Notebook: an antibody Fv against ribosome-binding factor A

Target, ribosome-binding factor A from an unclassified member of the Acidobacteriota (possibly one domain of it): MRERGHRAERVAELIREELGELLQCEVKDPRVGFATVIAVHVSADMRTARVAVSILGDESQKKQSMEGLASARNYLRHELAQRLGLRHVPAMVFELDRTEESAQRIEELLRQSRNKP

Starting binder, an antibody Fv with heavy chain H: and light chain L:, VH: DVQLQESGPSLVKPSQTLSLTCSVTGDSISLGSWSWIRKFPGNRLEYMGYVNYIGKTYYNPSLKSRISITRDTSKNQYYLDLNSVTTEDTATYYCANGGGQYWGQGTLVTVSA VL: DIVLTQSPATLSVTPGNSVSLSCRASQSIDKRLHWYQQKSHESPRLLIKAASYLVSGIPSRFSGSGSGTDFTLSINSVETEDFGMYFCQQRYGLPLTFGGGTKLEIK

Folding the sequences together gives this model.
Amino acid sequence: MRERGHRAERVAELIREELGELLQCEVKDPRVGFATVIAVHVSADMRTARVAVSILGDESQKKQSMEGLASARNYLRHELAQRLGLRHVPAMVFELDRTEESAQRIEELLRQSRNKP
Amino acid sequence: DVQLQESGPSLVKPSQTLSLTCSVTGDSISLGSWSWIRKFPGNRLEYMGYVNYIGKTYYNPSLKSRISITRDTSKNQYYLDLNSVTTEDTATYYCANGGGQYWGQGTLVTVSA
Amino acid sequence: DIVLTQSPATLSVTPGNSVSLSCRASQSIDKRLHWYQQKSHESPRLLIKAASYLVSGIPSRFSGSGSGTDFTLSINSVETEDFGMYFCQQRYGLPLTFGGGTKLEIK
Repeated sequence: MRERGHRAERVAELIREELGELLQCEVKDPRVGFATVIAVHVSADMRTARVAVSILGDESQKKQSMEGLASARNYLRHELAQRLGLRHVPAMVFELDRTEESAQRIEELLRQSRNKP
Repeated sequence: DVQLQESGPSLVKPSQTLSLTCSVTGDSISLGSWSWIRKFPGNRLEYMGYVNYIGKTYYNPSLKSRISITRDTSKNQYYLDLNSVTTEDTATYYCANGGGQYWGQGTLVTVSA
Repeated sequence: DIVLTQSPATLSVTPGNSVSLSCRASQSIDKRLHWYQQKSHESPRLLIKAASYLVSGIPSRFSGSGSGTDFTLSINSVETEDFGMYFCQQRYGLPLTFGGGTKLEIK
């Protein structure tokens, strides 16, 4: 039992896990591309889930993938309701996370500095 | 609540096409992913493939050129066709939703001359 | 394909005792493992998902643990209704694959 868990935090954790599986194995939607769930935050009233995703590709591919995720929203909400046994799943809002791009750039710069000319 | 039921022939001759129907009640197939799984004699389970919410399919490479999964959203049904069967295709065939929460009762299909 | 190896193949137990069933994956699958129970003449019944999440309606004597390659299904105080086949399934990569099963039988 978590000492300081909230119902919203528990639901967010479960949504993150199930979305990860869905995107990896079951969503064969070409509009979505290579999307990874980074974080899920559920509002205190349990009505909204903000889903941060990282998407591989250029800006055009990222835009297409975000549109694809939005188009898949009803499917994803339906699957989450069944998988989590919830009567009502929070409405999902997808947000593009760019943190991995910054981290990858920092790692590349560090690798270049270790190879000192 | 959500129920799946397989239907189709229990006996198929070698070289013919095995065709099965999964009828779904309590849910709309247009909103989910839907799978076929089979269980061989000796308790070996094999995941065959799925059709998803936009009609895209995945097929196990072991079956690639022989399998087709289709759906009819107006009837709330999805289908398995397995071509060119042999006695090695004798198995109990199950339909199930993508997450594995709901399974049909299973239908035994025997492939025999 | 990701291979799942279940052991033992058969496990004999006296009702009231506790048991553990093993599932080992040929590569890391994180926590993406389901456990199913299948009794004679029935379809599979999902018990545990994501290695450790007990499905609603499944008795609390069932629990799952593990991550990576080694996974365990535990049944505390086995009841007569628990006898049957148990299968693990990985959901990390396509094709989804099942273990060969463990038969739980009365000793």

Residues were numbered sequentially along each chain. Binder residues carry the prefix H: or L:, and target residues are named as such. Structures and outcomes alike were computed with a structure prediction model, and nothing here was tested at the bench.

The site was built mostly from helices, with one loop beside them. One helical stretch was strongly acidic, with E17, E18, E21 and E26 close to L14, G20, Q24 and C25. A second stretch offered A72, N74, Y75, H78, E79, Q82, R83 and L84. The loop ran through V27, K28, D29 and P30.

In the starting model the light chain covered the acidic stretch. L:K49 formed a salt bridge with target E18, L:R91 formed salt bridges with E21 and E26, and L:R32 hydrogen-bonded to Q24. The heavy chain covered the rest. H:D27 and H:L31 sat at H78, H:Y53 lay against A72 and Y75, H:Y50 and H:Y58 sat near the loop, and H:N97, H:Q101 and H:Y102 reached Q82 and R83. This binder was the first template.

The first mutant carried one change, H:G98S, in the third heavy-chain loop. It left the binder, by prediction, an equally good one. H:G98 had only grazed target E26 and R83, and the serine did the same. The small hydroxyl seemingly found nothing firm to hold. Elsewhere, H:K56 came to rest on target K28. The template stayed as it was.

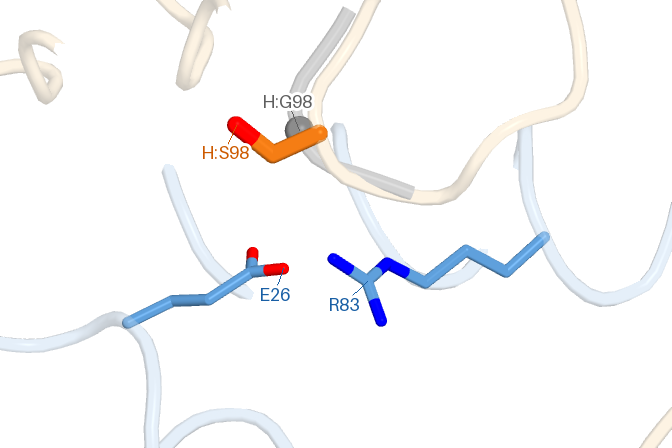
H:G98S in close-up, with target residues E26 and R83. Each close-up shows one of several predicted models, with close polar atoms joined by dashes; the text counts only contacts that most of the models share.

The second mutant combined H:N52R, in the second heavy-chain loop, with L:Y92L, in the third light-chain loop. Seemingly, its predicted affinity for the target was about the same as the template's. H:N52 had only brushed target E26 and K28, while the arginine lay against Y75. L:Y92 had made a backbone hydrogen bond to Q24, and the leucine merely skimmed Q24 and C25. H:S33 gained hydrogen bonds to E26 and E79, but those from H:L31 to H78, H:Y50 to C25 and H:Y53 to D29 were lost. The gains and losses probably offset one another, though the pair could not show what either change did alone. The template was kept.

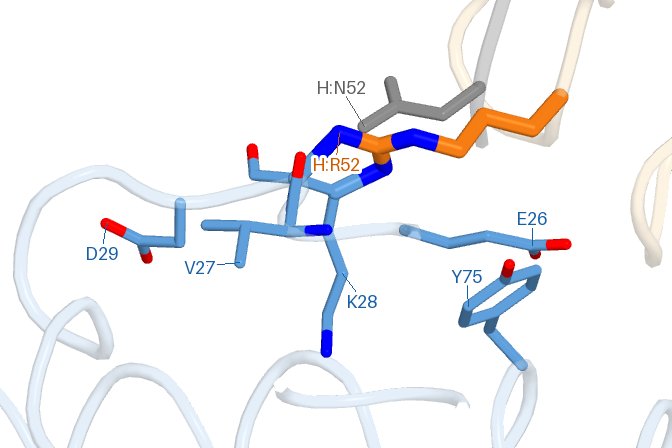
H:N52R in close-up, with target residues E26, V27, K28, D29 and Y75.

The third mutant was H:Y102W, at the end of the third heavy-chain loop. Once it was adopted, the binder was predicted to bind the target about as before. H:Y102 had lain against target Q82, and the tryptophan did too. One aromatic ring had replaced another, which may be why little changed overall, even though H:D27 no longer packed on H78 and H:N97 lost its hydrogen bond to Q82. The template did not change.

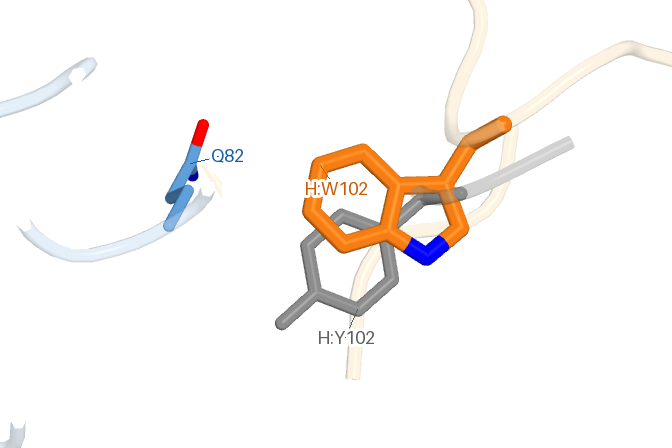
H:Y102W in close-up, with target residue Q82.

Consider next a mutant with two changes in the second heavy-chain loop, H:Y53F and H:K56T. Relative to the template, its predicted affinity was lowered by a large margin. H:Y53 had hydrogen-bonded to target D29 and packed on A72 and Y75, while H:K56 had made only slight contact with K28. The model gave no dependable placement for this mutant, so its new contacts cannot be described. Phenylalanine lacks tyrosine's hydroxyl and so could not have kept the bond to D29, which may have contributed, but the two changes were not separated. The template stood.

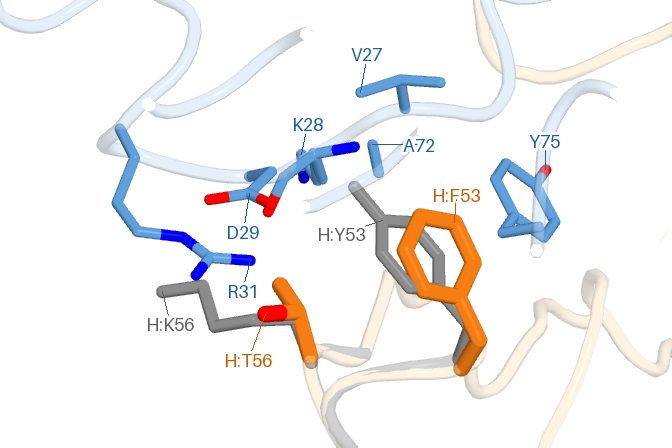
H:Y53F and H:K56T, laid onto the earlier design's pose, with target residues V27, K28, D29, R31, A72 and Y75.

Another double mutant followed, with H:S33F in the first heavy-chain loop and H:Q101R in the third. So, this mutant versus the template: it was predicted to bind far more weakly. H:S33 had hydrogen-bonded to target Y75, and H:Q101 had packed on R83. No trustworthy pose came out for the mutant. A bulky ring in place of a small polar residue, or a positive charge brought near R83, could each have done harm, and nothing here tells them apart. The template was unchanged.

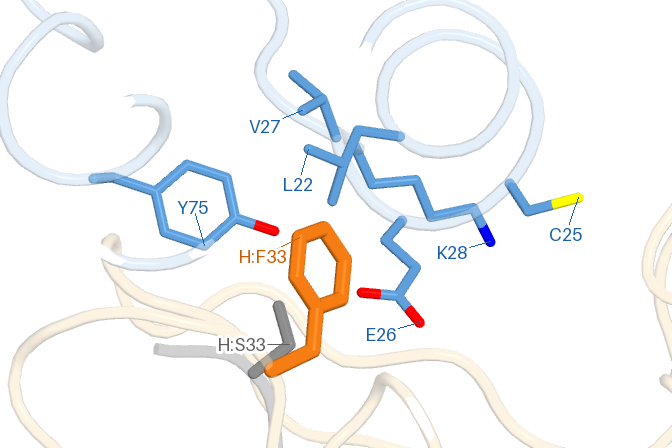
H:S33F, laid onto the earlier design's pose, with target residues L22, C25, E26, V27, K28 and Y75.

The next mutant was H:L31R, in the first heavy-chain loop. With this change put into the binder, predicted affinity for the target fell sharply. H:L31 had packed on target H78 and hydrogen-bonded to it through its own backbone. The model did not settle on a reliable position for the arginine version. A long charged chain is probably a poor stand-in for a compact greasy one against H78. The template remained in place.

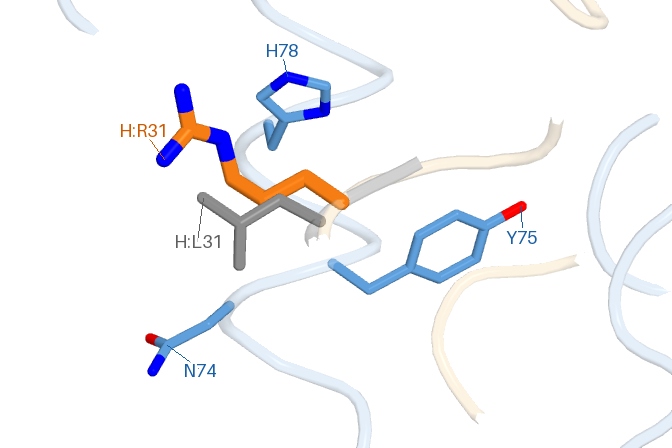
H:L31R, laid onto the earlier design's pose, with target residues N74, Y75 and H78.

Then came L:K49R, at a light-chain framework position facing the acidic helix. This change left what was predicted to be a stronger binder. L:K49 had formed a salt bridge with target E18 and a hydrogen bond to the backbone of R83. The arginine kept the salt bridge and packed on R83, despite sitting near that residue's like charge. On the heavy chain, H:Y50 now packed on C25, H:N52 hydrogen-bonded to the backbone of E26 and H:K56 lay on K28, while H:Y53 lost its bond to D29. The gain plausibly came from keeping the positive charge beside E18 while adding contact surface. L:K49R was carried forward in a new template.

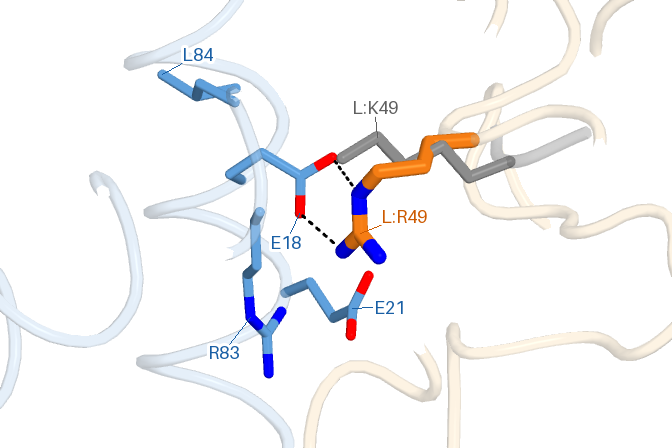
L:K49R in close-up, with target residues E18, E21, R83 and L84.

On that template, H:Y53M was tried. Seemingly, this mutant's predicted affinity for the target was much lower than the template's. H:Y53 now packed on target V27, A72 and Y75. The methionine mutant had no pose that could be relied on. Methionine is greasy but not aromatic, so grease alone was seemingly not enough here. The template with L:R49 was kept.

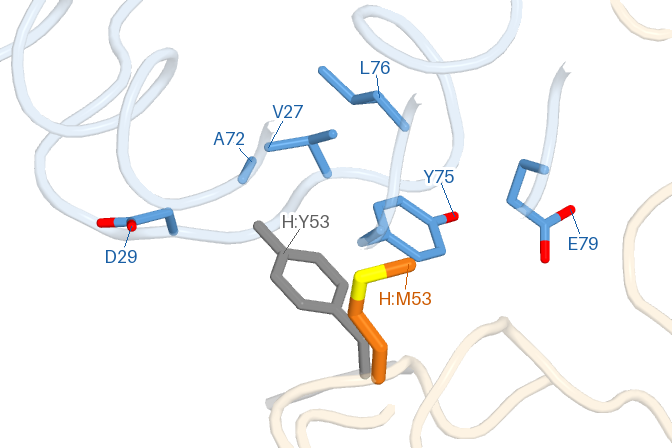
H:Y53M, laid onto the earlier design's pose, with target residues V27, D29, A72, Y75, L76 and E79.

The next change, L:R32D, fell in the first light-chain loop. Once it was adopted, the binder was predicted to bind the target far more loosely. L:R32 had packed on target G20 and E21 and hydrogen-bonded to Q24. The aspartate version was left without a dependable pose. Swapping a positive side chain for a negative one beside E21 would be expected to cause repulsion. The template did not move.

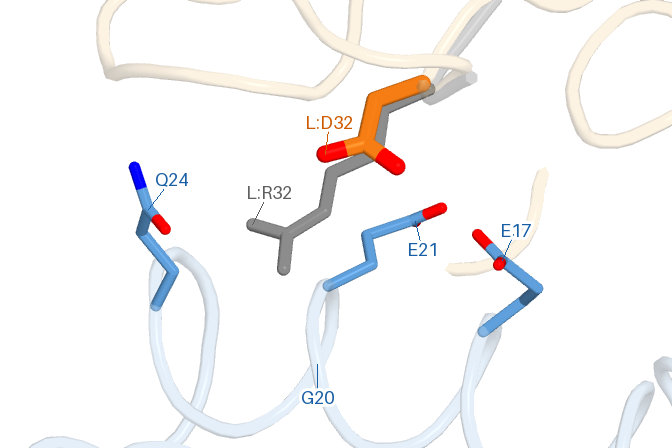
L:R32D, laid onto the earlier design's pose, with target residues E17, G20, E21 and Q24.

Consider H:Y53K, a second single change at this heavy-chain position. Relative to the template, predicted affinity was again strongly lowered. The same tyrosine packing on target V27, A72 and Y75 was at stake, and the model could not place the lysine mutant with any assurance. Lysine brings a charge and no ring, a likely mismatch for a patch made largely of nonpolar and aromatic side chains. The template stayed.

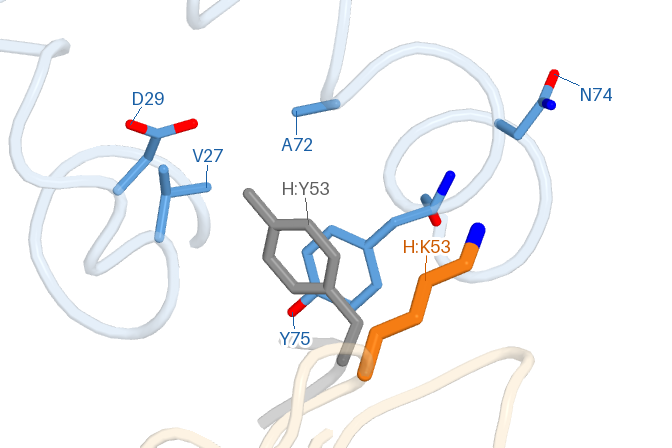
H:Y53K, laid onto the earlier design's pose, with target residues V27, D29, A72, N74 and Y75.

L:R49D returned to the light-chain framework position. So, this mutant versus the template: it was predicted to bind much more weakly. L:R49 had held a salt bridge with target E18 and packed on R83. For the aspartate mutant no credible pose emerged. A negative charge cannot form that salt bridge and would probably be repelled by E18, even with R83 close by. The template kept its arginine.

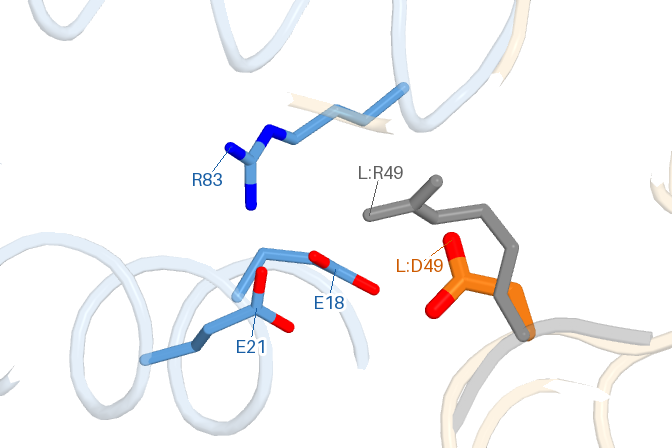
L:R49D, laid onto the earlier design's pose, with target residues E18, E21 and R83.

The neighboring residue, in the second light-chain loop, was changed next, as L:A50R. With this change in the binder, predicted affinity for the target rose. L:A50 had done little more than touch target E18. The arginine packed on both E17 and E18 and formed salt bridges with both. A long positive side chain probably suited this acidic spot better than a short neutral one. L:A50R joined L:K49R in the template.

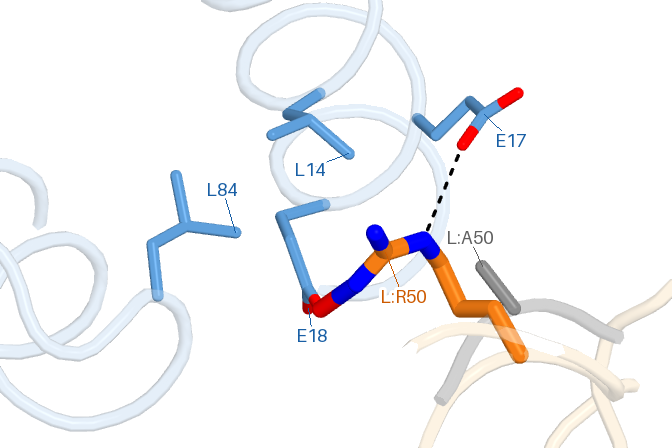
L:A50R in close-up, with target residues L14, E17, E18 and L84.

The following mutant paired H:Y50F, in the second heavy-chain loop, with H:G98S, seen earlier on the starting binder. Together they left what was predicted to be a stronger binder. H:Y50 had hydrogen-bonded to the backbone of target C25 and packed on K28. The phenylalanine gave up that bond and packed on C25, E26 and K28. Residue H:98 only grazed E26 and R83, as glycine or as serine. The broader packing of the ring may have outweighed the lost hydrogen bond. H:G98S alone had made little difference on the starting binder, which points toward H:Y50F, but H:Y50F was never tried alone, so the credit stays shared. Both changes entered the template.

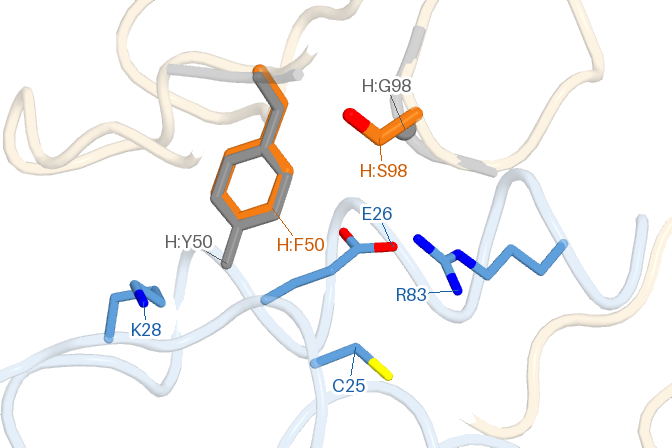
H:Y50F and H:G98S in close-up, with target residues C25, E26, K28 and R83.

L:R50M then replaced the recently introduced arginine. Seemingly, this mutant's predicted affinity for the target was about the same as the template's. The salt bridges with target E17 and E18 were gone, and the methionine packed on E18 and E21 instead. H:S98 gained hydrogen bonds to E26 and R83, and L:R32 packed on G20. Contact by a long, flexible side chain may have made up for the missing charge. The template kept L:R50.

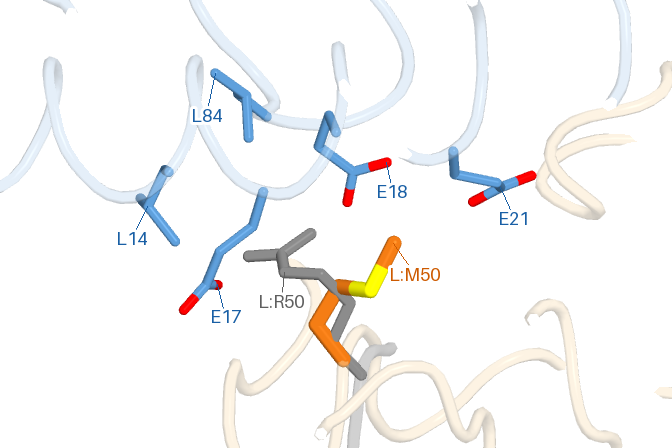
L:R50M in close-up, with target residues L14, E17, E18, E21 and L84.

The last mutant was H:Y102Q. Once it was adopted, the binder was predicted to bind the target about as before. H:Y102 had packed on target Q82, while the glutamine held no lasting contact with the target. The contact with Q82 was seemingly worth little by itself. The template was not altered.

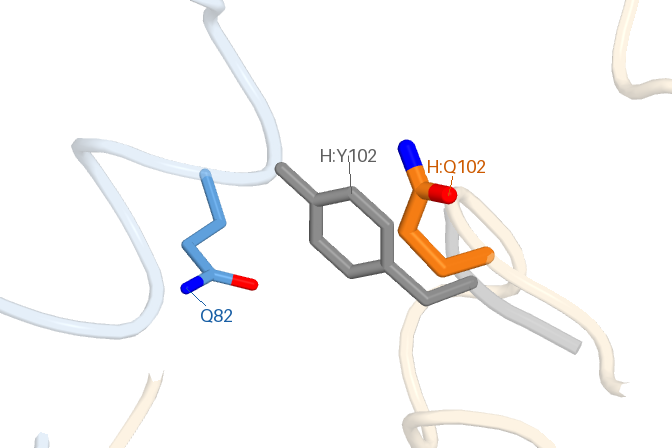
H:Y102Q in close-up, with target residue Q82.

The best design was therefore the starting binder with L:K49R, L:A50R, H:Y50F and H:G98S. It was predicted to bind far better than the start, and its modelled interface was a confident one: VH: DVQLQESGPSLVKPSQTLSLTCSVTGDSISLGSWSWIRKFPGNRLEYMGFVNYIGKTYYNPSLKSRISITRDTSKNQYYLDLNSVTTEDTATYYCANSGGQYWGQGTLVTVSA VL: DIVLTQSPATLSVTPGNSVSLSCRASQSIDKRLHWYQQKSHESPRLLIRRASYLVSGIPSRFSGSGSGTDFTLSINSVETEDFGMYFCQQRYGLPLTFGGGTKLEIK

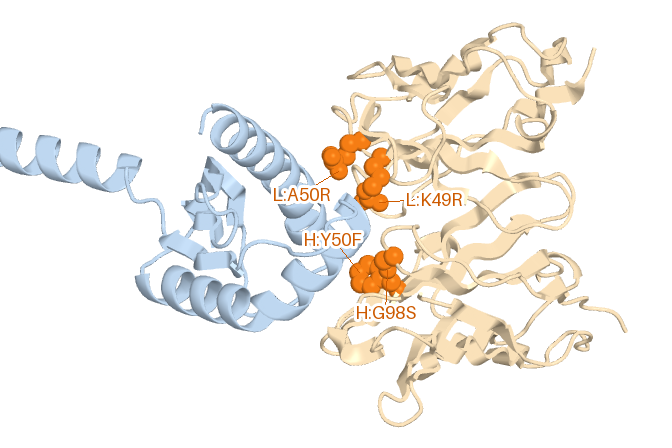
The whole final complex, with the target in pale blue, the binder in pale orange and the side chains that differ from the start as orange spheres.

What did this target want from a binder? The predictions favor positive charge facing the acidic helix. At L:49, arginine did better than lysine and aspartate did far worse, in keeping with a partner for target E18. At L:32, arginine beside E21 and Q24 was much preferred to aspartate. At L:50, arginine improved on alanine, but methionine did about as well as arginine, so reach and contact seem to matter there, and charge is not strictly needed.

On the heavy chain, the predictions favor keeping tyrosine at H:53, against target V27, A72 and Y75. Methionine and lysine each did far worse alone, and phenylalanine did far worse alongside H:K56T, so the need for the hydroxyl remains unsettled. At H:31, a greasy leucine against H78 was strongly preferred to arginine. At H:50, a phenylalanine packed on C25, E26 and K28 looked favorable, though it was tested only together with H:G98S.

Some positions were forgiving. H:102 accepted tyrosine, tryptophan or glutamine with little change, and H:98 accepted serine in place of glycine. The things to avoid, as far as these predictions go, are negative charge at L:32 or L:49, loss of the tyrosine at H:53 and arginine at H:31. The pairing of H:S33F with H:Q101R is also best avoided, although which of the two did the harm is unknown.